An arginine stood out at this site, projecting from a helix near the N-terminus of the target, the addiction module toxin RelE from Alphaproteobacteria. The site also took in a neighbouring histidine and the hydrophobic face of a C-terminal helix. The binder was a nanobody.

Target sequence: MQTVIETAHFLRRADASGMTEADRAALVTMIARHPDAGDVIAGTGGVRKVRFGAEGRGKSGSHRVITFFTGPDLPVFLITIYSKGEKANLSKAERNDLAKLTKILVETYRAKVRPLRAVE

Starting nanobody: EVQLLESGGGLVQPGGSLRLSCAASGFDSILYGISWVRQAPGKGPEWVSGIEMFLSDIYYADSVKGRFTISRDNSKNTLYLQMNSLRAEDTAVYYCAREHLLSSSGAFDYRGQGTLVTVSS

Folding the sequences together gives this model.
């Protein structure tokens, strides 16, 4: 199972959308088991859109989760979430911003997990 | 050095308008949400409006919806708050503050010095 990181933005929007803690736990488990779930959004550096059905909002596909997965060496990031009716597609400006963010996330996490050389 | 420098505060009559600016420097803003927070004398801080830098989502507190507009100029790395139809209860020191994308607590990790807005008849 892959490590999943919930961003502050995701947590804020999940609470605003009425997701319970149980709904979030179910989502995290599903993404940890299937980190490549959903469709890649072009021009974002590998961000995906995942459909998720929260029990409090209906029975199927009520939410769209924006995730970032590049491979087994890095965690999967839950970037944001929105309801089915809020947003159809991300704008070009939003996709460009996600491309910048994904580059920084990769660089940040690679720097944190690299072995330190002996520093004397 | 991280800086958030607020400006544009002043004295204005009820029903009047002001435009606040928040000049950001010393950090990559894409990693942050940036908000306007206000604090009236003797009261706790109150969140007013915010923008998520990486998805352009904009939020307002109910008390200011329809009267205040947040915007940004990426070329100047500056956030604006246009305040219209000002009321006496809008009197406060207004701060801009940032929240890191990966913050587990949702707390702001930096806040500017603030700019005073006084709405008085």
């Amino acid at each position: 199972m892959q490590t999943v990181i919930e961003t502050a933005h995701f947590l804020r929007r999940a609470d605003a959308s009425g997701m319970t803690e149980a709904d979030r736990a179910a989502l995290v488990t599903m993404i940890a088991r299937h980190p490549d779930a959903g469709d890649v959004i072009a021009g974002t550096g590998g961000v995906r859109k995942v459909r998720f059905g929260a029990e409090g909002r209906g029975k199927s596909g009520s939410h769209r989760v924006i995730t970032f997965f590049t491979g087994p060496d890095l965690p999967v990031f839950l970037i944001t979430i929105y309801s089915k009716g809020e947003k159809a597609n991300l704008s070009k400006a939003e996709r460009n911003d996600l491309a910048k963010l994904t580059k920084i996330l990769v660089e940040t996490y690679r720097a944190k997990v690299r072995p330190l050389r002996a520093v004397e | 050095e991280v800086q958030l420098l607020e400006s544009g505060g002043g004295l204005v009559q009820p029903g009047g308008s002001l435009r606040l600016s928040c000049a950001a420097s010393g950090f990559d803003s894409i990693l942050y949400g940036i908000s306007w927070v206000r604090q009236a004398p003797g009261k706790g801080p109150e969140w007013v409006s915010g923008i998520e830098m990486f998805l352009s989502d904009i939020y307002y507190a109910d008390s200011v919806k329809g009267r205040f507009t947040i915007s940004r100029d990426n070329s100047k790395n500056t956030l604006y708050l246009q305040m219209n139809s000002l009321r006496a209860e809008d009197t406060a020191v207004y701060y801009c503050a940032r929240e890191h994308l990966l913050s587990s607590s949702g707390a702001f990790d930096y806040r500017g010095q603030g700019t005073l807005v006084t709405v008085s008849s």

Numbering runs sequentially along each chain, not by an antibody scheme. All structures and binding effects here were predicted by a model, and experiments might show otherwise.

At the start, that arginine, target R12, formed salt bridges with binder E52 and E99, while hydrophobic residues from all three CDR loops lay against the C-terminal helix. Each mutant was compared with its parent, the best design up to that point.

## Mutant 1: Y59R and L102W

Binder Y59 in CDR2 only grazed target H9 and R13, while L102 in CDR3 rested against target F77 and L105. With arginine and tryptophan in their places, predicted binding was about the same, and the parent was kept. W102 reached target L105, T108 and Y109, but R59 sat against the like-charged target R12, so a gain and a penalty may have cancelled.

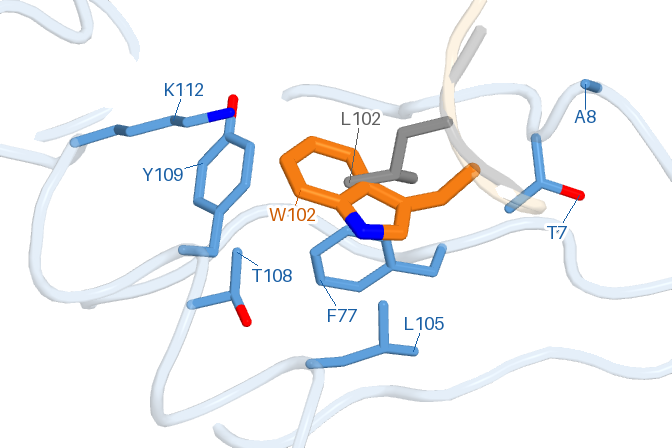
L102W, with the old side chain in gray, the new one in orange and target residues, including F77, L105, T108 and Y109, in blue. In every panel, a dashed line is a polar contact in that particular model; the text follows the consensus of the predictions, so the two can differ.

## Mutant 2: S104G

This change removed the side chain of a CDR3 serine that had no consistent target contact. The modelled interface neither improved nor deteriorated, and serine stayed. The glycine merely brushed target E6, A8 and L11, suggesting that the hydroxyl had contributed little in this parent.

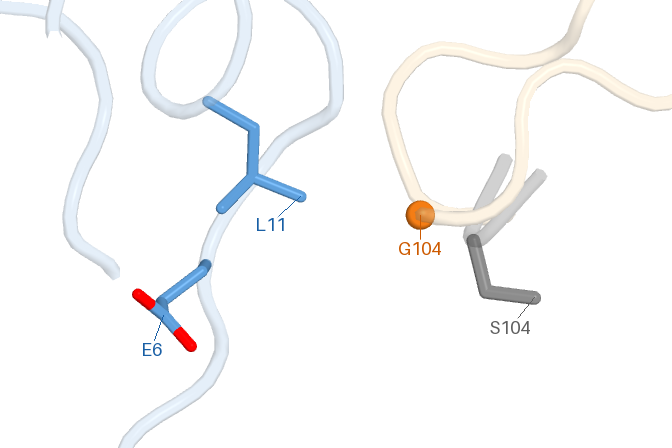
S104G beside target E6 and L11.

## Mutant 3: L101I

Binder L101 in CDR3 touched target T7 and the target's own L101, and formed a backbone-to-backbone hydrogen bond with target A8. By the model, the isoleucine mutant was about as likely to bind, so the parent stood. All three contacts survived, as might be expected of an equally hydrophobic isomer with the same backbone groups.

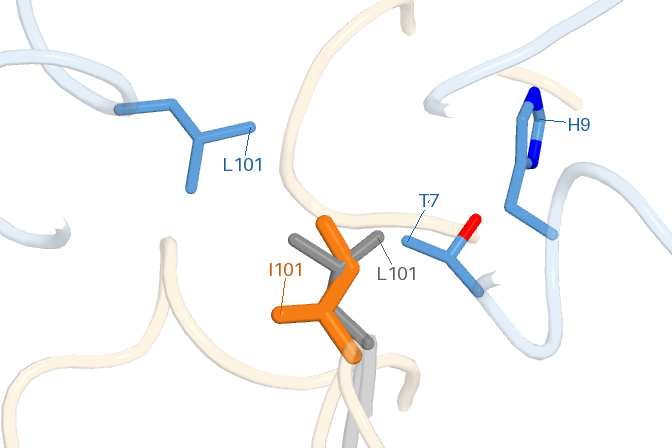
Binder L101I with target T7, H9 and L101.

## Mutant 4: L55G and L102F

Two binder leucines were changed: L55 in CDR2, which lay against target T80 and L98, and L102, against target F77 and L105. The mutant was predicted to bind far better and became the parent.

G55 made no lasting contact, whereas F102 added target I5, T108 and Y109 to the leucine's partners. The nanobody also shifted: its D28 gained a salt bridge with target K100, and its L31 moved from target I104 to D97 and K100. Less bulk at position 55 may have allowed this resettling, but the effects of the two changes were not separated.

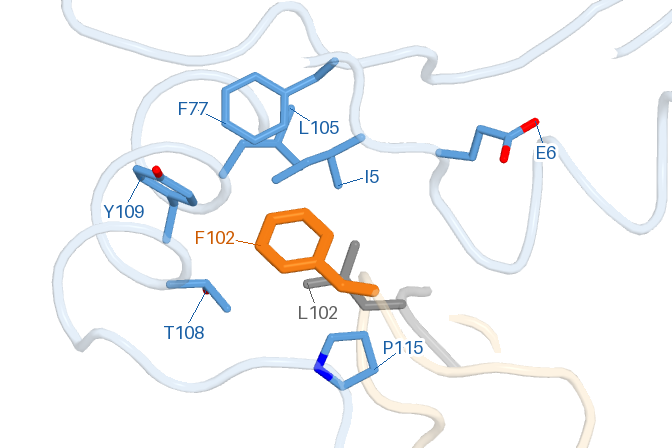
L102F among target residues including I5, F77, L105, T108 and Y109.

## Mutant 5: L31I

In CDR1, binder L31 now contacted target D97, K100 and L101. Isoleucine made the modelled interface deteriorate and was not retained. It exchanged target D97 for I104, and binder F102 lost target T108, although new contacts appeared elsewhere. Branching nearer the backbone may have altered the fit, but the contacts gave no clear explanation.

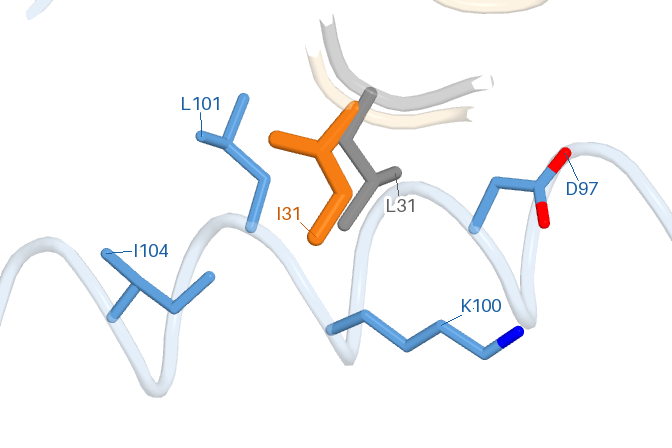
L31I with target D97, K100, L101 and I104.

## Mutant 6: Y32M

The next CDR1 residue, Y32, scarcely reached target I104. Changing it to methionine left predicted binding much as it was, and the parent remained. The flexible M32 settled against target I104, and binder L31 and L101 gained contacts on the same helix. Additional contacts, then, did not necessarily bring a better prediction.

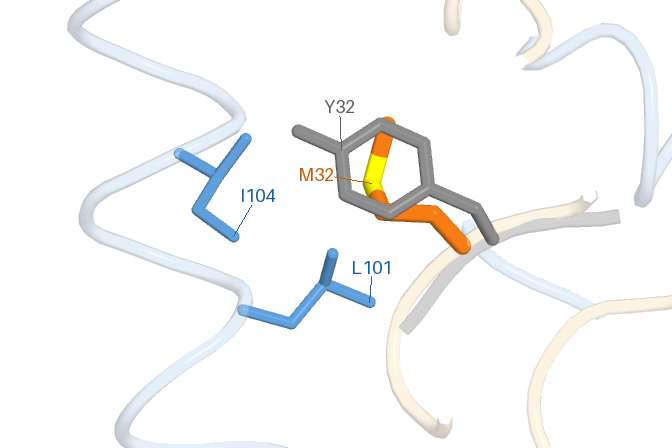
Y32M near target L101 and I104.

## Mutant 7: F54Y and S103L

Binder F54 in CDR2 nestled against target D97, L98 and L101, and S103 in CDR3 lightly touched target A8. By the model, the double mutant was far less likely to bind, and it was dropped. It could not be placed reliably on the target. A tyrosine hydroxyl may have been costly to bury beside leucines, or the larger residue at 103 may have disturbed CDR3.

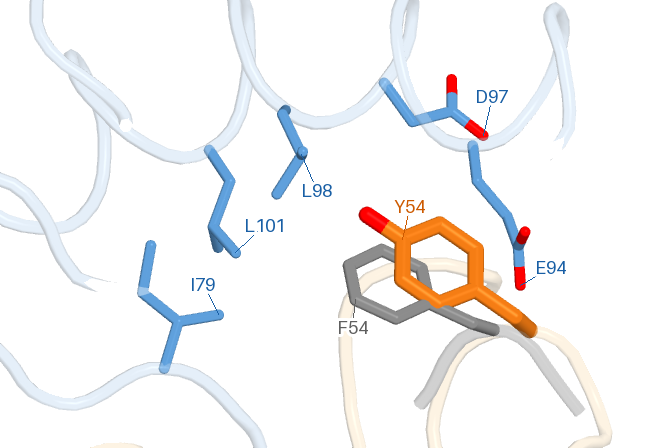
F54Y with target I79, E94, D97, L98 and L101.

## Mutant 8: Y59W and F108L

Neither binder Y59 nor F108, in CDR3, had a stable target contact in this parent. The mutant was predicted to bind worse and was set aside. The new residues made no stable contact either, leaving the result unexplained. One possibility was that F108 supported the shape of CDR3 from within the nanobody.

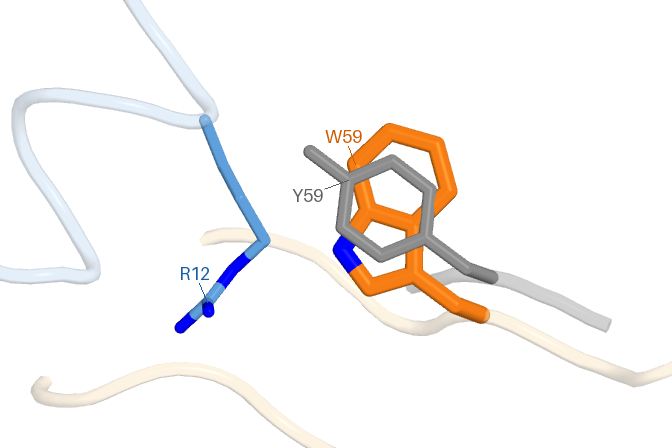
Y59W and target R12.

## Mutant 9: E52K and S104L

Binder E52 in CDR2 hydrogen-bonded to target H9 and paired with target R12, while binder S104 still had no regular partner. The modelled interface deteriorated, and neither change was kept. L104 found target L11, but K52 placed a positive charge beside R12. Turning a salt bridge into a repulsion was the likelier cause, though it was not tested alone.

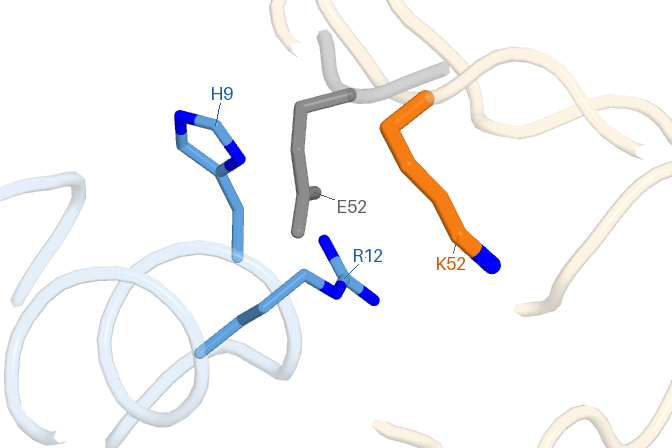
E52K beside target H9 and R12.

## Mutant 10: F54N and H100Y

Asparagine replaced binder F54, the ring against target D97, L98 and L101, and tyrosine replaced H100, a CDR3 residue that skimmed target A8 and T108. Predicted binding was far worse, so the parent was retained. No trustworthy bound arrangement emerged. A small polar amide would plausibly cover leucines poorly, although Y100 may have shared the blame.

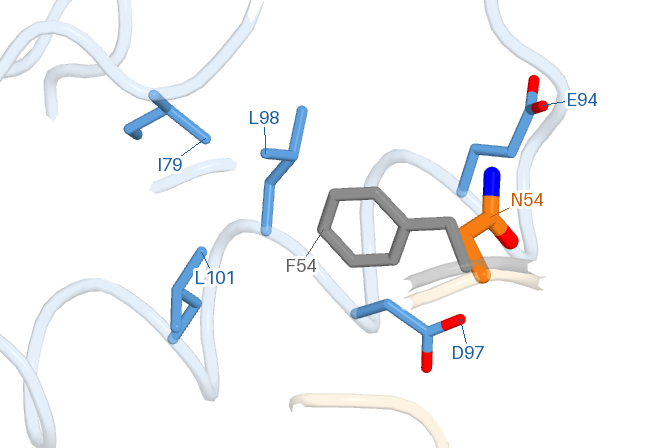
F54N laid onto the parent's pose, with target I79, E94, D97, L98 and L101.

## Mutant 11: F102G

Binder F102 spanned target I5, F77, L105, T108 and Y109, and glycine removed its whole side chain. This mutant was more likely to bind, by the model, and took over as parent.

G102 made only glancing contacts, but the loop's hydrogen bonds rearranged. The backbone bond to target A8 passed from binder L101 to S103, and binder S104 gained a bond to the backbone of target E6. Glycine's small size and conformational freedom probably let CDR3 lie more favorably along this stretch, outweighing the lost packing.

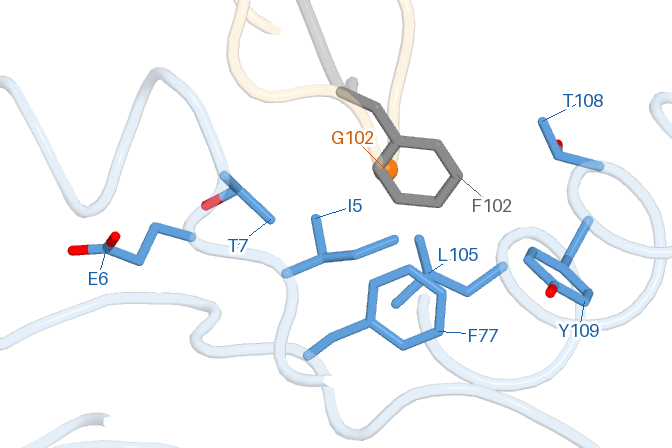
F102G with target residues including I5, E6, F77, L105 and Y109.

## Mutant 12: F54L and H100R

In the new parent, binder F54 leaned on target D97 and L98, and binder H100 just reached target T108 and K112. With leucine and arginine there, the modelled interface deteriorated sharply, and both were discarded. L54 kept the same partners, R100 held none, and the bond from binder S104 to target E6 disappeared. Loss of the ring, a disturbed CDR3 or both could have been responsible.

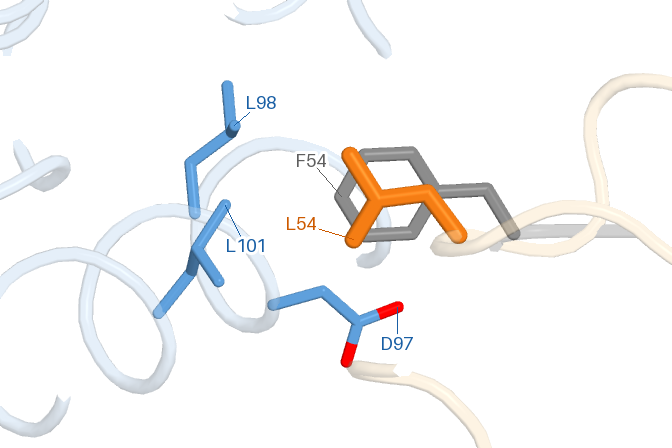
F54L against target D97, L98 and L101.

## Mutant 13: S105G

Binder S105 in CDR3 made only slight contact with target A8. The glycine mutant was predicted to bind far worse, so serine remained. G105 still grazed A8, and binder E99 gained a contact there, but binder S104 again lost its bond to target E6. The serine may have helped hold the loop in shape despite hardly touching the target.

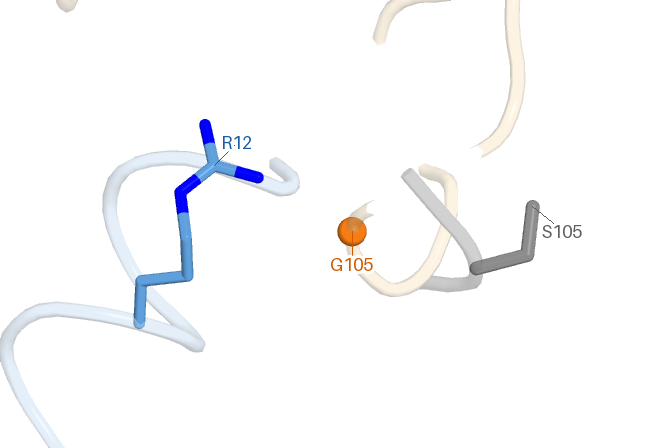
S105G near target R12, with the parent laid onto the mutant's pose.

## Mutant 14: L31F and G33A

Both changes enlarged CDR1 residues: L31, which touched target D97 and K100, and G33, which had no persistent contact. The modelled interface improved, and the pair was carried forward. F31 covered target D97, K100, L101 and I104, while A33 brushed target R12. The ring's broader coverage may have outweighed the loss of binder D28's salt bridge to target K100 and binder F54's contact with target L98. Alanine could also have helped by stiffening the loop.

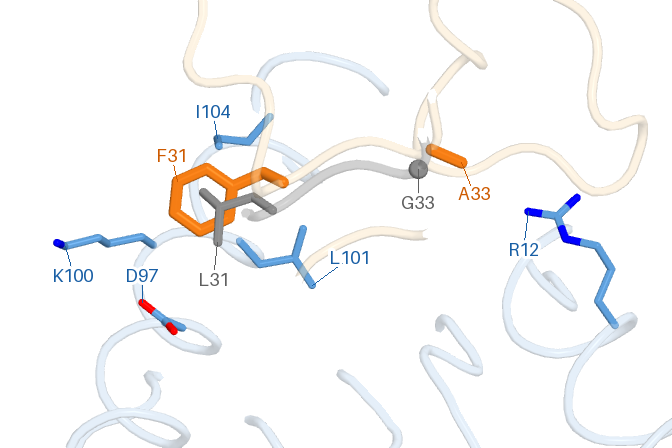
L31F and G33A with target R12, D97, K100, L101 and I104.

## Mutant 15: G55F

Binder G55, which had no regular contact with the target, received a large aromatic side chain. By the model, binding became far less likely, and glycine was kept. The mutant had no dependable placement. Together with the earlier gain when leucine was removed in mutant 4, this suggested that CDR2 needed either little bulk or glycine's backbone freedom here.

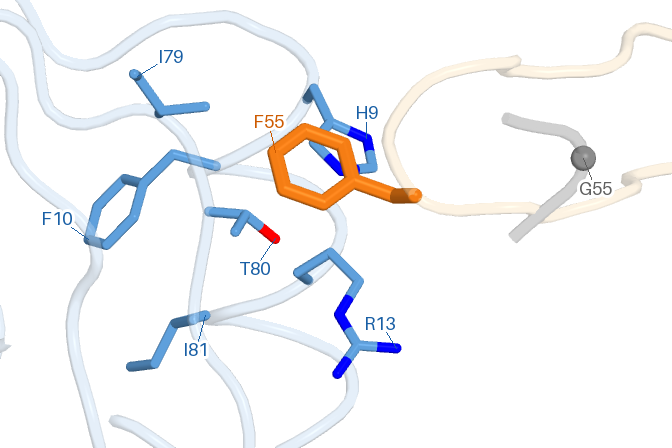
G55F laid onto the parent's pose, near target H9, F10, R13, I79, T80 and I81.

## Mutant 16: F54M and G106R

Binder F54 now rested on target D97, and G106 in CDR3 grazed target A8. The mutant was predicted to bind worse and did not replace the parent. M54 touched target D97 and L101, while R106 came close to target R12. Charge repulsion was a plausible cause, as with K52, but removing the aromatic ring may also have mattered.

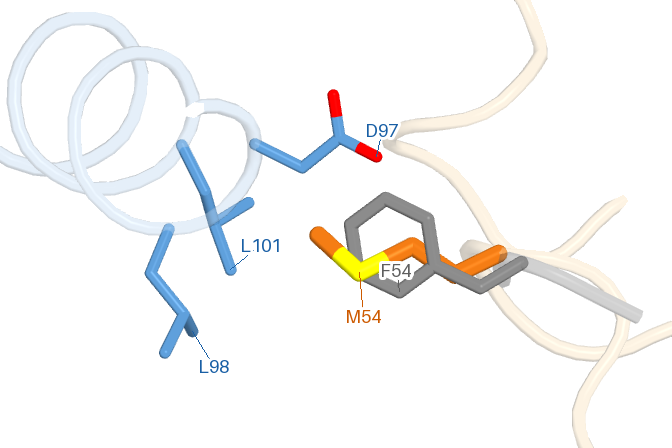
F54M with target D97, L98 and L101.

## Mutant 17: A33P and L101Y

Binder A33 lay at the edge of target R12, and binder L101 sat among target L101, I104 and L105. Proline and tyrosine left the nanobody much less likely to bind, by the model, and were not adopted. The bound position was too uncertain for contacts to be read. Proline may have distorted CDR1, or tyrosine may have been too large and polar for the leucine's place.

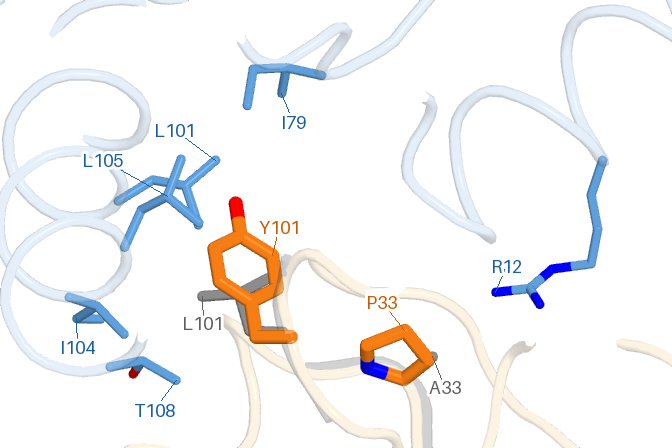
Binder L101Y and A33P with target residues including R12, L101, I104 and L105.

## Mutant 18: F31W and Y59T

Binder F31 lay across target D97, K100, L101 and I104, and binder Y59 by now rested against target R12. Predicted binding worsened greatly with tryptophan and threonine, leaving the parent in place. The model settled on no reliable complex. The larger indole may have crowded the helix, and the short threonine may have left R12 uncovered.

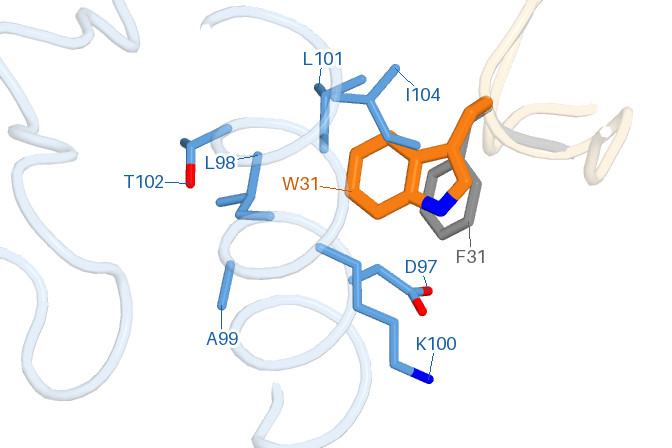
F31W laid onto the parent's pose, with target residues including D97, K100, L101 and I104.

## The resulting design and what the predictions favored

The best design overall was mutant 14, which differed from the start by L31F, G33A, L55G and L102G. It was predicted to bind far better than the starting nanobody, and its interface was modelled with confidence.

Final nanobody: EVQLLESGGGLVQPGGSLRLSCAASGFDSIFYAISWVRQAPGKGPEWVSGIEMFGSDIYYADSVKGRFTISRDNSKNTLYLQMNSLRAEDTAVYYCAREHLGSSSGAFDYRGQGTLVTVSS

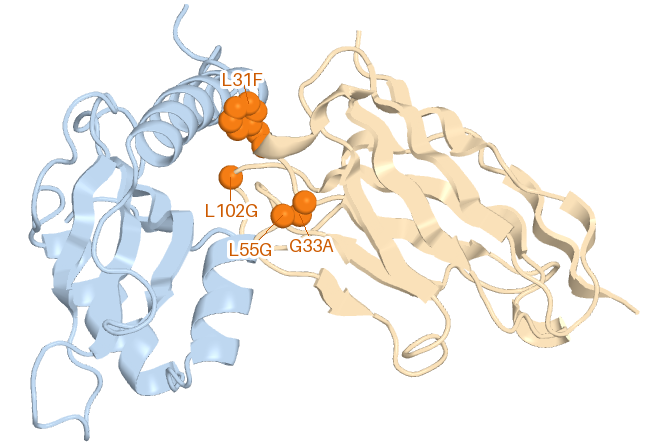
The whole final complex, with the target in pale blue, the binder in pale orange and side chains that differ from the start as orange spheres.

At the target's N-terminal helix, the predictions favored acidic partners: binder E52 and E99 for target R12, and binder D57 for target R13. Binder E52 and M53 also met target H9, and binder Y59 lay against R12. No mutant that put a positive charge near R12 improved on its parent.

Along the C-terminal helix, they favored hydrophobic side chains of fitting size: phenylalanine at binder positions 31 and 54 and leucine at 101, with binder H100 against target T108. Isoleucine was tolerated at 101 in the starting design. Every mutant that replaced F54 fared worse, as did those with W31 or Y101, although each carried a second change.

Finally, the predictions favored glycine at binder positions 55 and 102, with a CDR3 whose S103 and S104 could hydrogen-bond to the backbone of target A8 and E6. They argued against a bulky ring at binder position 55 and against glycine in place of binder S105, two positions that mattered in the model despite making almost no contact with the target.